The target is the putative uncharacterized protein Rv0095c from Mycobacterium tuberculosis.

Target sequence: MLANSREELVEVFDALDADLDRLDEVSFEVLSTPERLRSLERLECLARRLPAAQHTLINQLDTQASEEELGGTLCCALANRLRITKPEAGRRSAEAKP

Starting nanobody (VHH), numbered sequentially along the chain: EVQLVESGGGVVQPGGSLRLSCAASGFRIRNYGMSWVRQAPGKGPEWVSSIERNDDETLYADSVKGRFTISRDNSKNTLYLQMNSLRPEDTALYYCAKEHSISPELVYSSQGTLVTVSS

The predicted pose of the binder on its target:
């Protein structure tokens, strides 16, 4: 089974956005206090997992994309596309290196 | 599950107006580009109009500019197409469609709503 086909990656991002849309609409009123605490822990865990995917993408851009394709250096491209400062783009680029 | 359900089609005379609705569920339309596409009898799909996510910039096919208006109500999760000055060549099955998150390719509803313009 090809887990990394283009179509599967498109579907993964569609599903992530759909689940976040649903999460934005939920009410936590039906949960007990312990369940609310577990939900907070889960959200924190999920947030800590996102940088791994970002680092993979940044590293692949750094190693596989030309400056012509990026429209400049990697740092400048990241700052422009992600709408972050150049110092922050530099930090994320450094963190993505193996 | 992503679902798109169109309504508002019908039979009208040339020069008439209709307003199509597309109720979305399983996702929030404000986060995606949305489009209307139509298919006339015996023809292939024809893109009609799109509205971009967040900033609501709109695009129209030349054949409908000035006559059709795309809009959405994010609080009702509903996309609209206001069709004015209808012509017989606007007769078609109209579908709403959603863009993918990282790709401009469209995801269509299965049903559509039929618009017939005849004298």
């Amino acid at each position: 089974m090809l887990a990394n086909s283009r179509e599967e990656l498109v579907e993964v991002f569609d599903a992530l956005d759909a689940d976040l849309d649903r999460l934005d609409e939920v009410s936590f009123e039906v949960l007990s206090t312990p369940e609310r605490l577990r939900s907070l822990e889960r959200l924190e865990c999920l947030a800590r997992r996102l940088p791994a995917a970002q680092h993979t993408l940044i590293n692949q851009l750094d190693t596989q994309a030309s400056e012509e394709e990026l429209g400049g250096t990697l740092c400048c491209a990241l700052a422009n596309r992600l709408r972050i400062t150049k110092p922050e783009a530099g930090r994320r680029s450094a963190e993505a290196k193996p | 599950e992503v679902q798109l359900v169109e309504s508002g089609g019908g039979v009208v005379q040339p020069g008439g107006s209709l307003r199509l609705s597309c109720a979305a569920s399983g996702f929030r339309i404000r986060n995606y580009g949305m489009s209307w596409v139509r298919q006339a009898p015996g023809k292939g799909p024809e893109w009609v109009s799109s509205i971009e996510r967040n900033d609501d910039e709109t695009l129209y096919a030349d054949s409908v500019k000035g006559r059709f208006t795309i809009s959405r109500d994010n609080s009702k999760n509903t996309l609209y197409l206001q069709m004015n000055s209808l012509r017989p060549e606007d007769t078609a099955l109209y579908y709403c469609a959603k863009e993918h998150s990282i790709s401009p390719e469209l995801v269509y509803s299965s049903q559509g709503t039929l618009v017939t313009v005849s004298s």

All structures and effects on binding here are computed predictions, not measurements.

Trial 1 makes p.Asp55Asn in the binder's CDR2, and the predicted effect on binding is slightly favorable. The mutation removes a negative charge while keeping the side chain's size. Neither residue contacts the target consistently in this comparison, so the contacts do not explain the gain. Asn55 is carried forward.

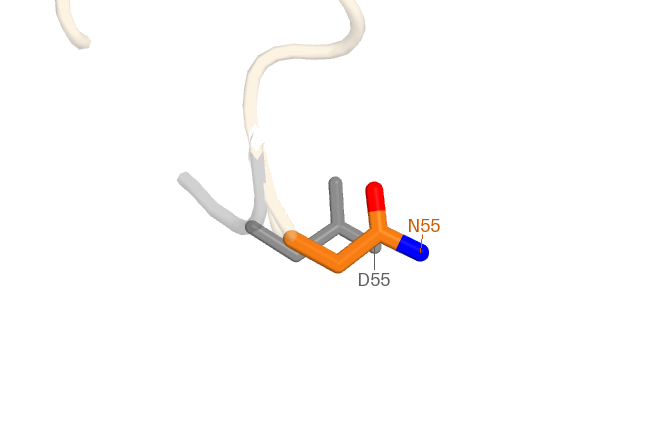
Close-up of p.Asp55Asn, with the old binder laid onto the new pose, the old side chain gray and the new one orange; target residues, blue elsewhere, are too distant to draw. The close-ups each come from a single predicted structure, whose polar contacts are dashed; a bond that most other predictions lack is treated as absent in the text.

In trial 2, the CDR1 variant p.Tyr32Arg is expected to bind slightly more strongly. Tyr32 rests against target Asp17 and hydrogen-bonds to target Asp21. Arginine keeps that packing and forms salt bridges with both aspartates, which lie a helical turn apart. A long, positive side chain plausibly suits this acidic surface better than a neutral ring, and Arg32 stays.

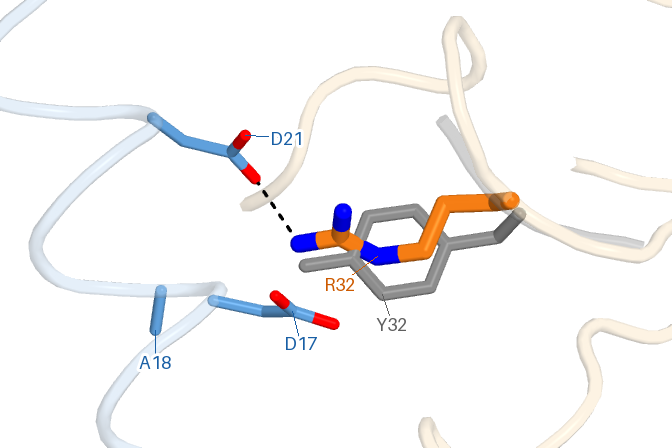
The p.Tyr32Arg mutation with target Asp17, Ala18 and Asp21.

Trial 3 pairs p.Arg28Lys in CDR1 with p.Leu106Ile in CDR3, and the variant shows slightly improved predicted binding. Lys28 keeps the salt bridge to target Glu25 but gives up arginine's packing against target Asp21 and Glu25 and its backbone hydrogen bond to Asp21. Position 106 has no lasting contact either way, and binder Ile102 loses touch with target Leu9. These losses do not account for an improvement, and neither mutation can be credited alone. Both are kept.

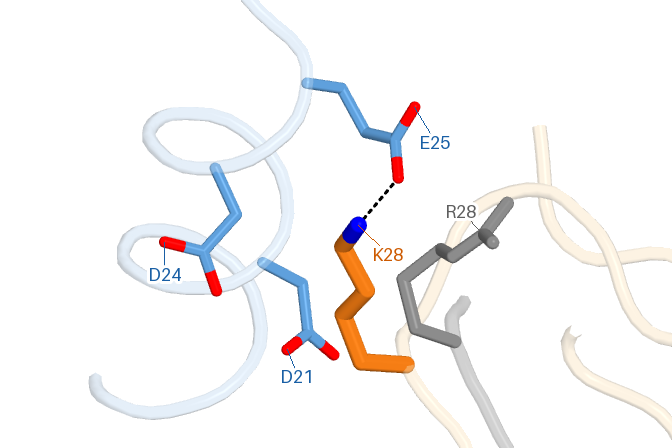
The p.Arg28Lys mutation with target Asp21, Asp24 and Glu25.

With p.Arg32Ser in trial 4, the binder's modelled hold on the target loosens greatly. Arg32 bridges target Asp17 and Asp21, and also lies against Asp17 and hydrogen-bonds to its backbone. The serine variant cannot be placed reliably on the target, presumably because a short, neutral side chain offers neither arginine's charge nor tyrosine's reach. Arg32 remains.

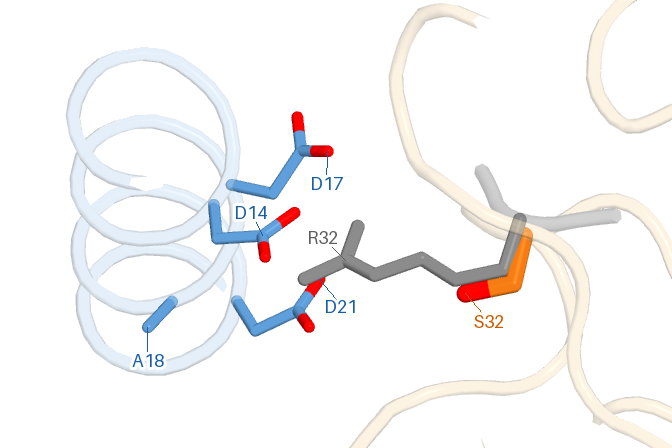
The p.Arg32Ser mutation with target Asp14, Asp17, Ala18 and Asp21.

Trial 5 combines p.Ser101Ala and p.Ser103Thr in CDR3, and the computed effect on binding is essentially null. Ala101 loses serine's hydrogen bond to target Asp17 but preserves the packing against target Phe13 and Asp14 and the backbone hydrogen bond to Asp14. Thr103 only grazes target Arg6 and Val10, whereas serine hydrogen-bonds to Arg6. Binder Lys28 gains a salt bridge to target Asp24, which may offset those losses. Neither mutation is kept.

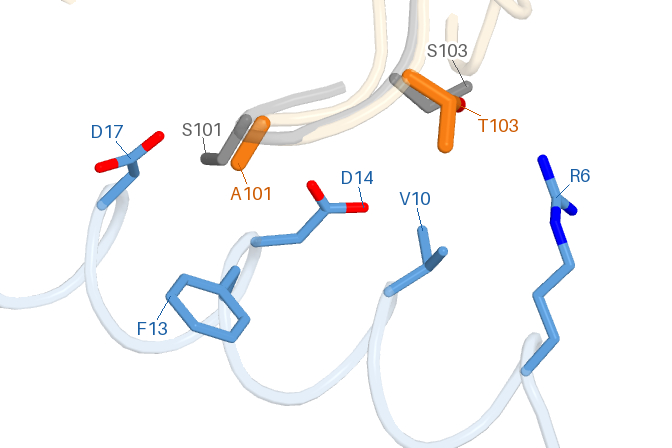
The p.Ser101Ala and p.Ser103Thr mutations with target Arg6, Val10, Phe13, Asp14 and Asp17.

In trial 6, the p.Asn55Lys variant is predicted to bind far less strongly. In the best design so far, Asn55 now sits against Arg83 in a target loop and makes a backbone hydrogen bond to it. Lysine leaves the binding mode uncertain. Repulsion from Arg83 is a reasonable guess, although charge cannot be everything, since aspartate fares slightly worse than asparagine. Asn55 stays.

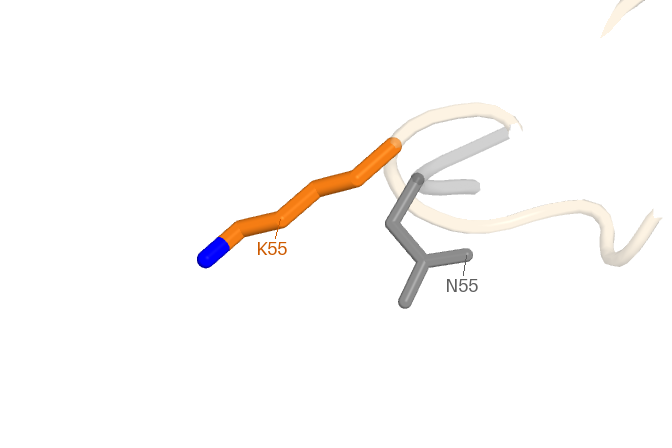
The p.Asn55Lys mutation, with the old binder laid onto the new pose and no target residue near enough to draw.

Trial 7 is the reversion p.Lys28Arg, which shows roughly unchanged predicted binding. Lysine's salt bridge to target Glu25 gives way to glancing contacts with target Asp21 and Glu25, and binder Arg30 loses its bridge to target Asp24. The outcome does not reflect those losses, and either basic residue seems acceptable here. Lys28 is retained.

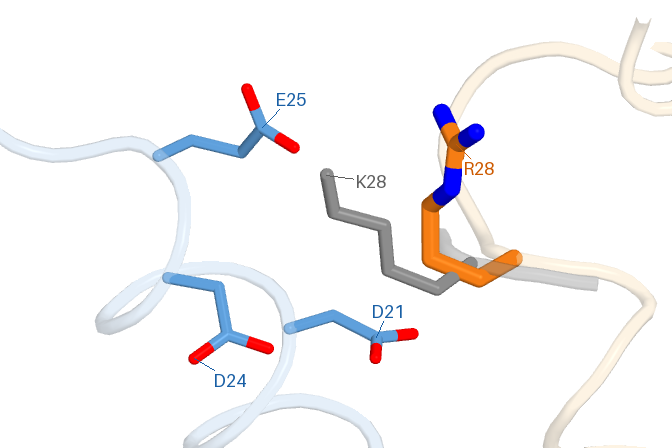
The p.Lys28Arg mutation with target Asp21, Asp24 and Glu25.

With p.Asn54Gly in CDR2 and p.Pro104Asp in CDR3, trial 8 loosens the predicted hold. Gly54 loses asparagine's backbone hydrogen bond to target Arg83, while neither residue at 104 engages the target steadily. Binder Ile102 and Ser103 gain packing against target Leu9 and Val10, respectively, but binder Arg32 and Arg53 both lose salt bridges to target Asp17. Both mutations free the backbone and might let the loops shift, though their effects cannot be separated. The pair is dropped.

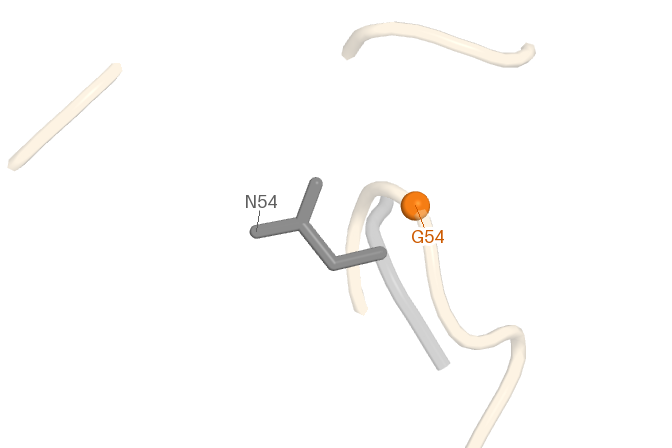
The p.Asn54Gly mutation, with no target residue near enough to draw.

Trial 9 introduces p.His100Trp and p.Ser101Val in CDR3, and the predicted effect is strongly unfavorable. His100 lies against target Val10 and Asp14 and hydrogen-bonds to the latter, while Ser101 engages target Phe13, Asp14 and Asp17. No dependable complex emerges for the variant. The larger side chains may not fit so close to the helix, but either could be responsible, and both are discarded.

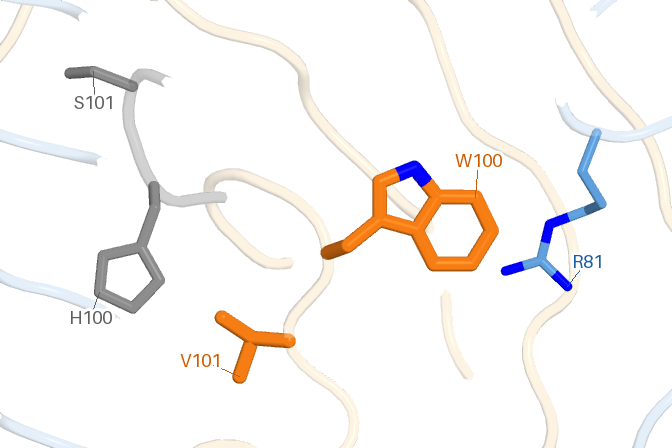
The p.His100Trp and p.Ser101Val mutations with target Arg81, the old binder laid onto the new pose.

In trial 10, the p.Ser103Asp variant is expected to bind much less strongly. Ser103 hydrogen-bonds to target Arg6, so aspartate might look like a route to a salt bridge, yet the variant finds no convincing placement. Perhaps a carboxylate is poorly accommodated near the target's hydrophobic Val10 and the binder's own Glu105. Ser103 remains.

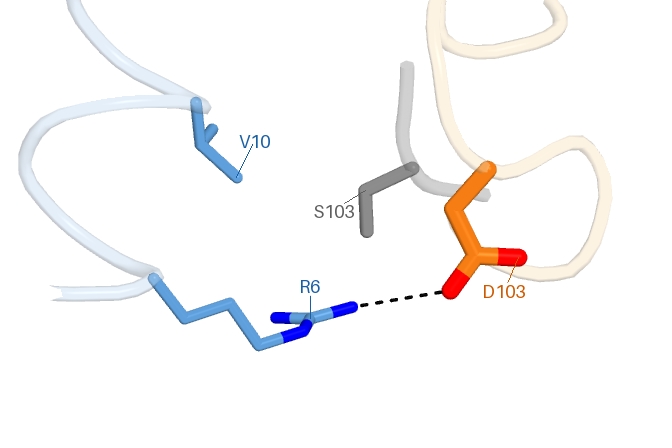
The p.Ser103Asp mutation with target Arg6 and Val10.

Trial 11 combines p.Asn31Lys and p.Arg32Asn in CDR1, and the variant shows sharply reduced predicted binding. Asn31 only brushes target Asp17, Asp21 and Asp24, whereas Arg32 holds salt bridges to Asp17 and Asp21. The new arrangement is too uncertain to assign contacts. Shortening residue 32 is the likelier cause, given the serine result, but Lys31 may contribute. Neither is adopted.

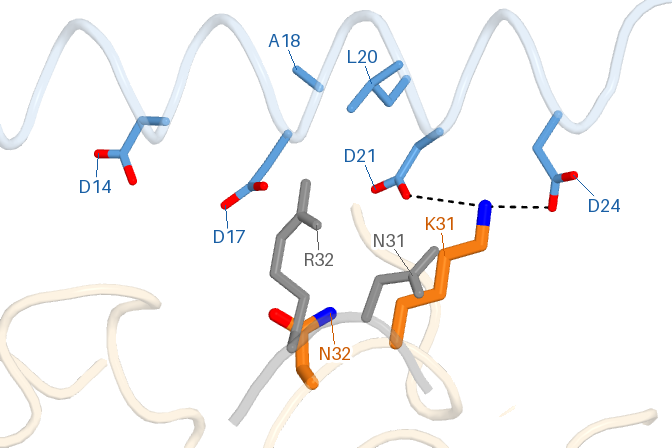
The p.Asn31Lys and p.Arg32Asn mutations with target Asp14, Asp17, Ala18, Leu20, Asp21 and Asp24.

With p.Asn54Gly in CDR2 and p.Val107Ala in CDR3, trial 12 tightens the predicted hold. The backbone hydrogen bond from Asn54 to target Arg83 dwindles to a marginal contact with glycine, and Ala107 loses valine's faint touch on target Asp14, so the contacts do not explain the gain. Since trial 8 also contains Gly54, the contrast suggests that Asp104 hurts, Ala107 helps, or both; glycine's own effect remains unknown. Both mutations enter the best design so far.

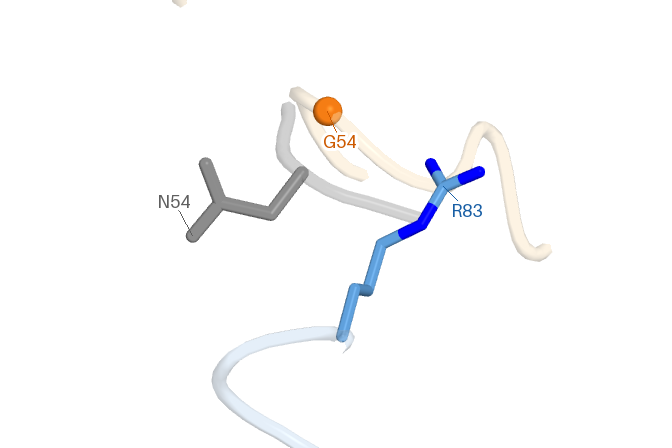
The p.Asn54Gly mutation with target Arg83.

Trial 13 makes p.Glu105Trp in CDR3, and the computed effect on binding is strongly unfavorable. Glu105 forms a salt bridge with target Arg6, and with tryptophan the binder has no well-defined position on the target. The lost charge pair, the added bulk or both could explain this. Glu105 stays.

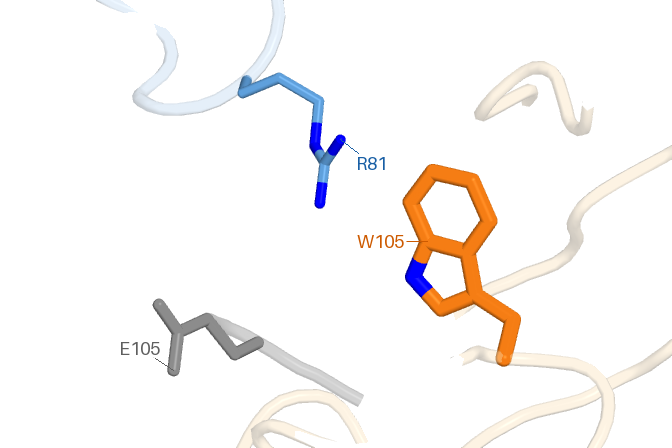
The p.Glu105Trp mutation with target Arg81, the old binder laid onto the new pose.

In trial 14, the variant with p.Phe27Lys in CDR1 and p.Ser101Ile in CDR3 is predicted to bind far less strongly. Phe27 scarcely reaches target Asp21, while Ser101 sits against target Phe13 and hydrogen-bonds to target Asp17 and, through backbone, Asp14. The variant's contacts cannot be read reliably. Alongside the alanine and valine variants, this suggests little room for a branched side chain at 101, although none is tested alone and losing Phe27 could disturb CDR1. Both mutations are dropped.

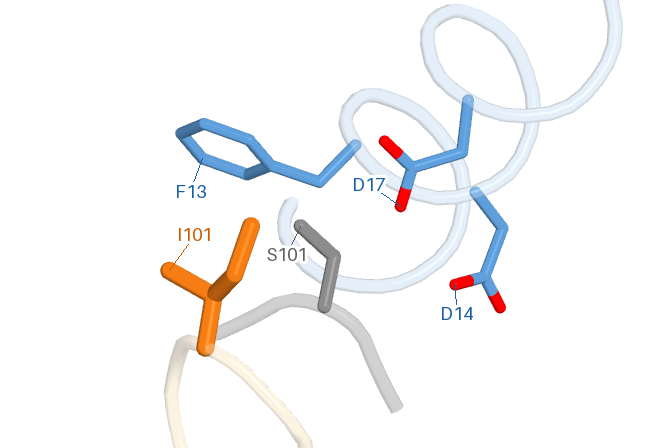
The p.Ser101Ile mutation with target Phe13, Asp14 and Asp17.

Trial 15 pairs p.Arg30His in CDR1 with p.Ser103Gln in CDR3, and the variant shows greatly reduced modelled binding. Beforehand, Arg30 bridges to target Asp24 and Ser103 just skims target Arg6 and Val10; afterwards, there is no trustworthy pose. Histidine, shorter and mostly neutral, may fail to replace the salt bridge, or glutamine may crowd the helix. Neither mutation is carried forward.

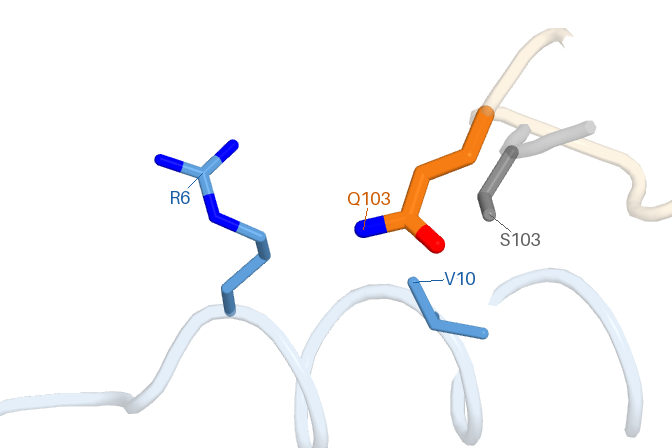
The p.Ser103Gln mutation with target Arg6 and Val10.

The overall best design comes from trial 12 and carries p.Arg28Lys, p.Tyr32Arg, p.Asn54Gly, p.Asp55Asn, p.Leu106Ile and p.Val107Ala. Its predicted binding is far better than that of the starting nanobody, and its interface is modelled with moderate confidence.

Final sequence: EVQLVESGGGVVQPGGSLRLSCAASGFKIRNRGMSWVRQAPGKGPEWVSSIERGNDETLYADSVKGRFTISRDNSKNTLYLQMNSLRPEDTALYYCAKEHSISPEIAYSSQGTLVTVSS

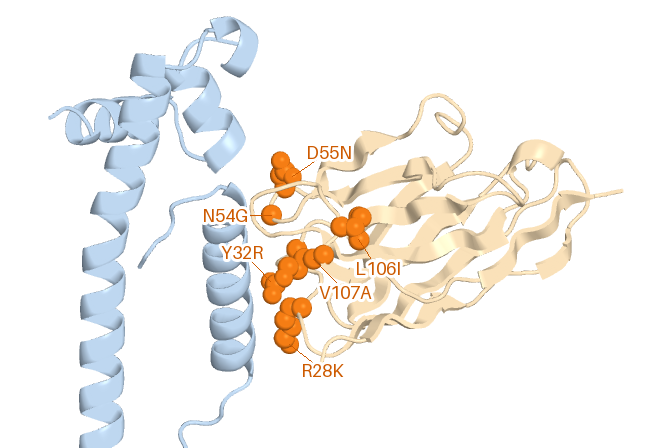
The whole final complex, with the target pale blue, the binder pale orange and the side chains that differ from the start as orange spheres.

The predictions favor a binder that meets the target's acidic helical stripe with long, positive side chains. Binder Arg32 is the best-supported case, spanning target Asp17 and Asp21. Around it, binder Arg53 pairs with target Asp17, Arg30 with target Asp24, and Lys28 with target Glu25, although arginine serves about as well at 28. Neutral, polar Asn31 hydrogen-bonds to target Asp21, and Asn55 rests against target Arg83.

Toward the target's N terminus, the favored chemistry changes. Binder His100 and a small residue at 101, serine or alanine, fit against target Asp14, hydrophobic Ile102 covers target Val10 and Phe13, and acidic Glu105 pairs with target Arg6. The predictions argue directly against serine at binder position 32, lysine at 55, aspartate at 103 and tryptophan at 105. More tentatively, because the evidence comes from paired mutations, they disfavor added bulk at 100 and 101, glutamine at 103, and replacing Phe27, Arg30 or Pro104.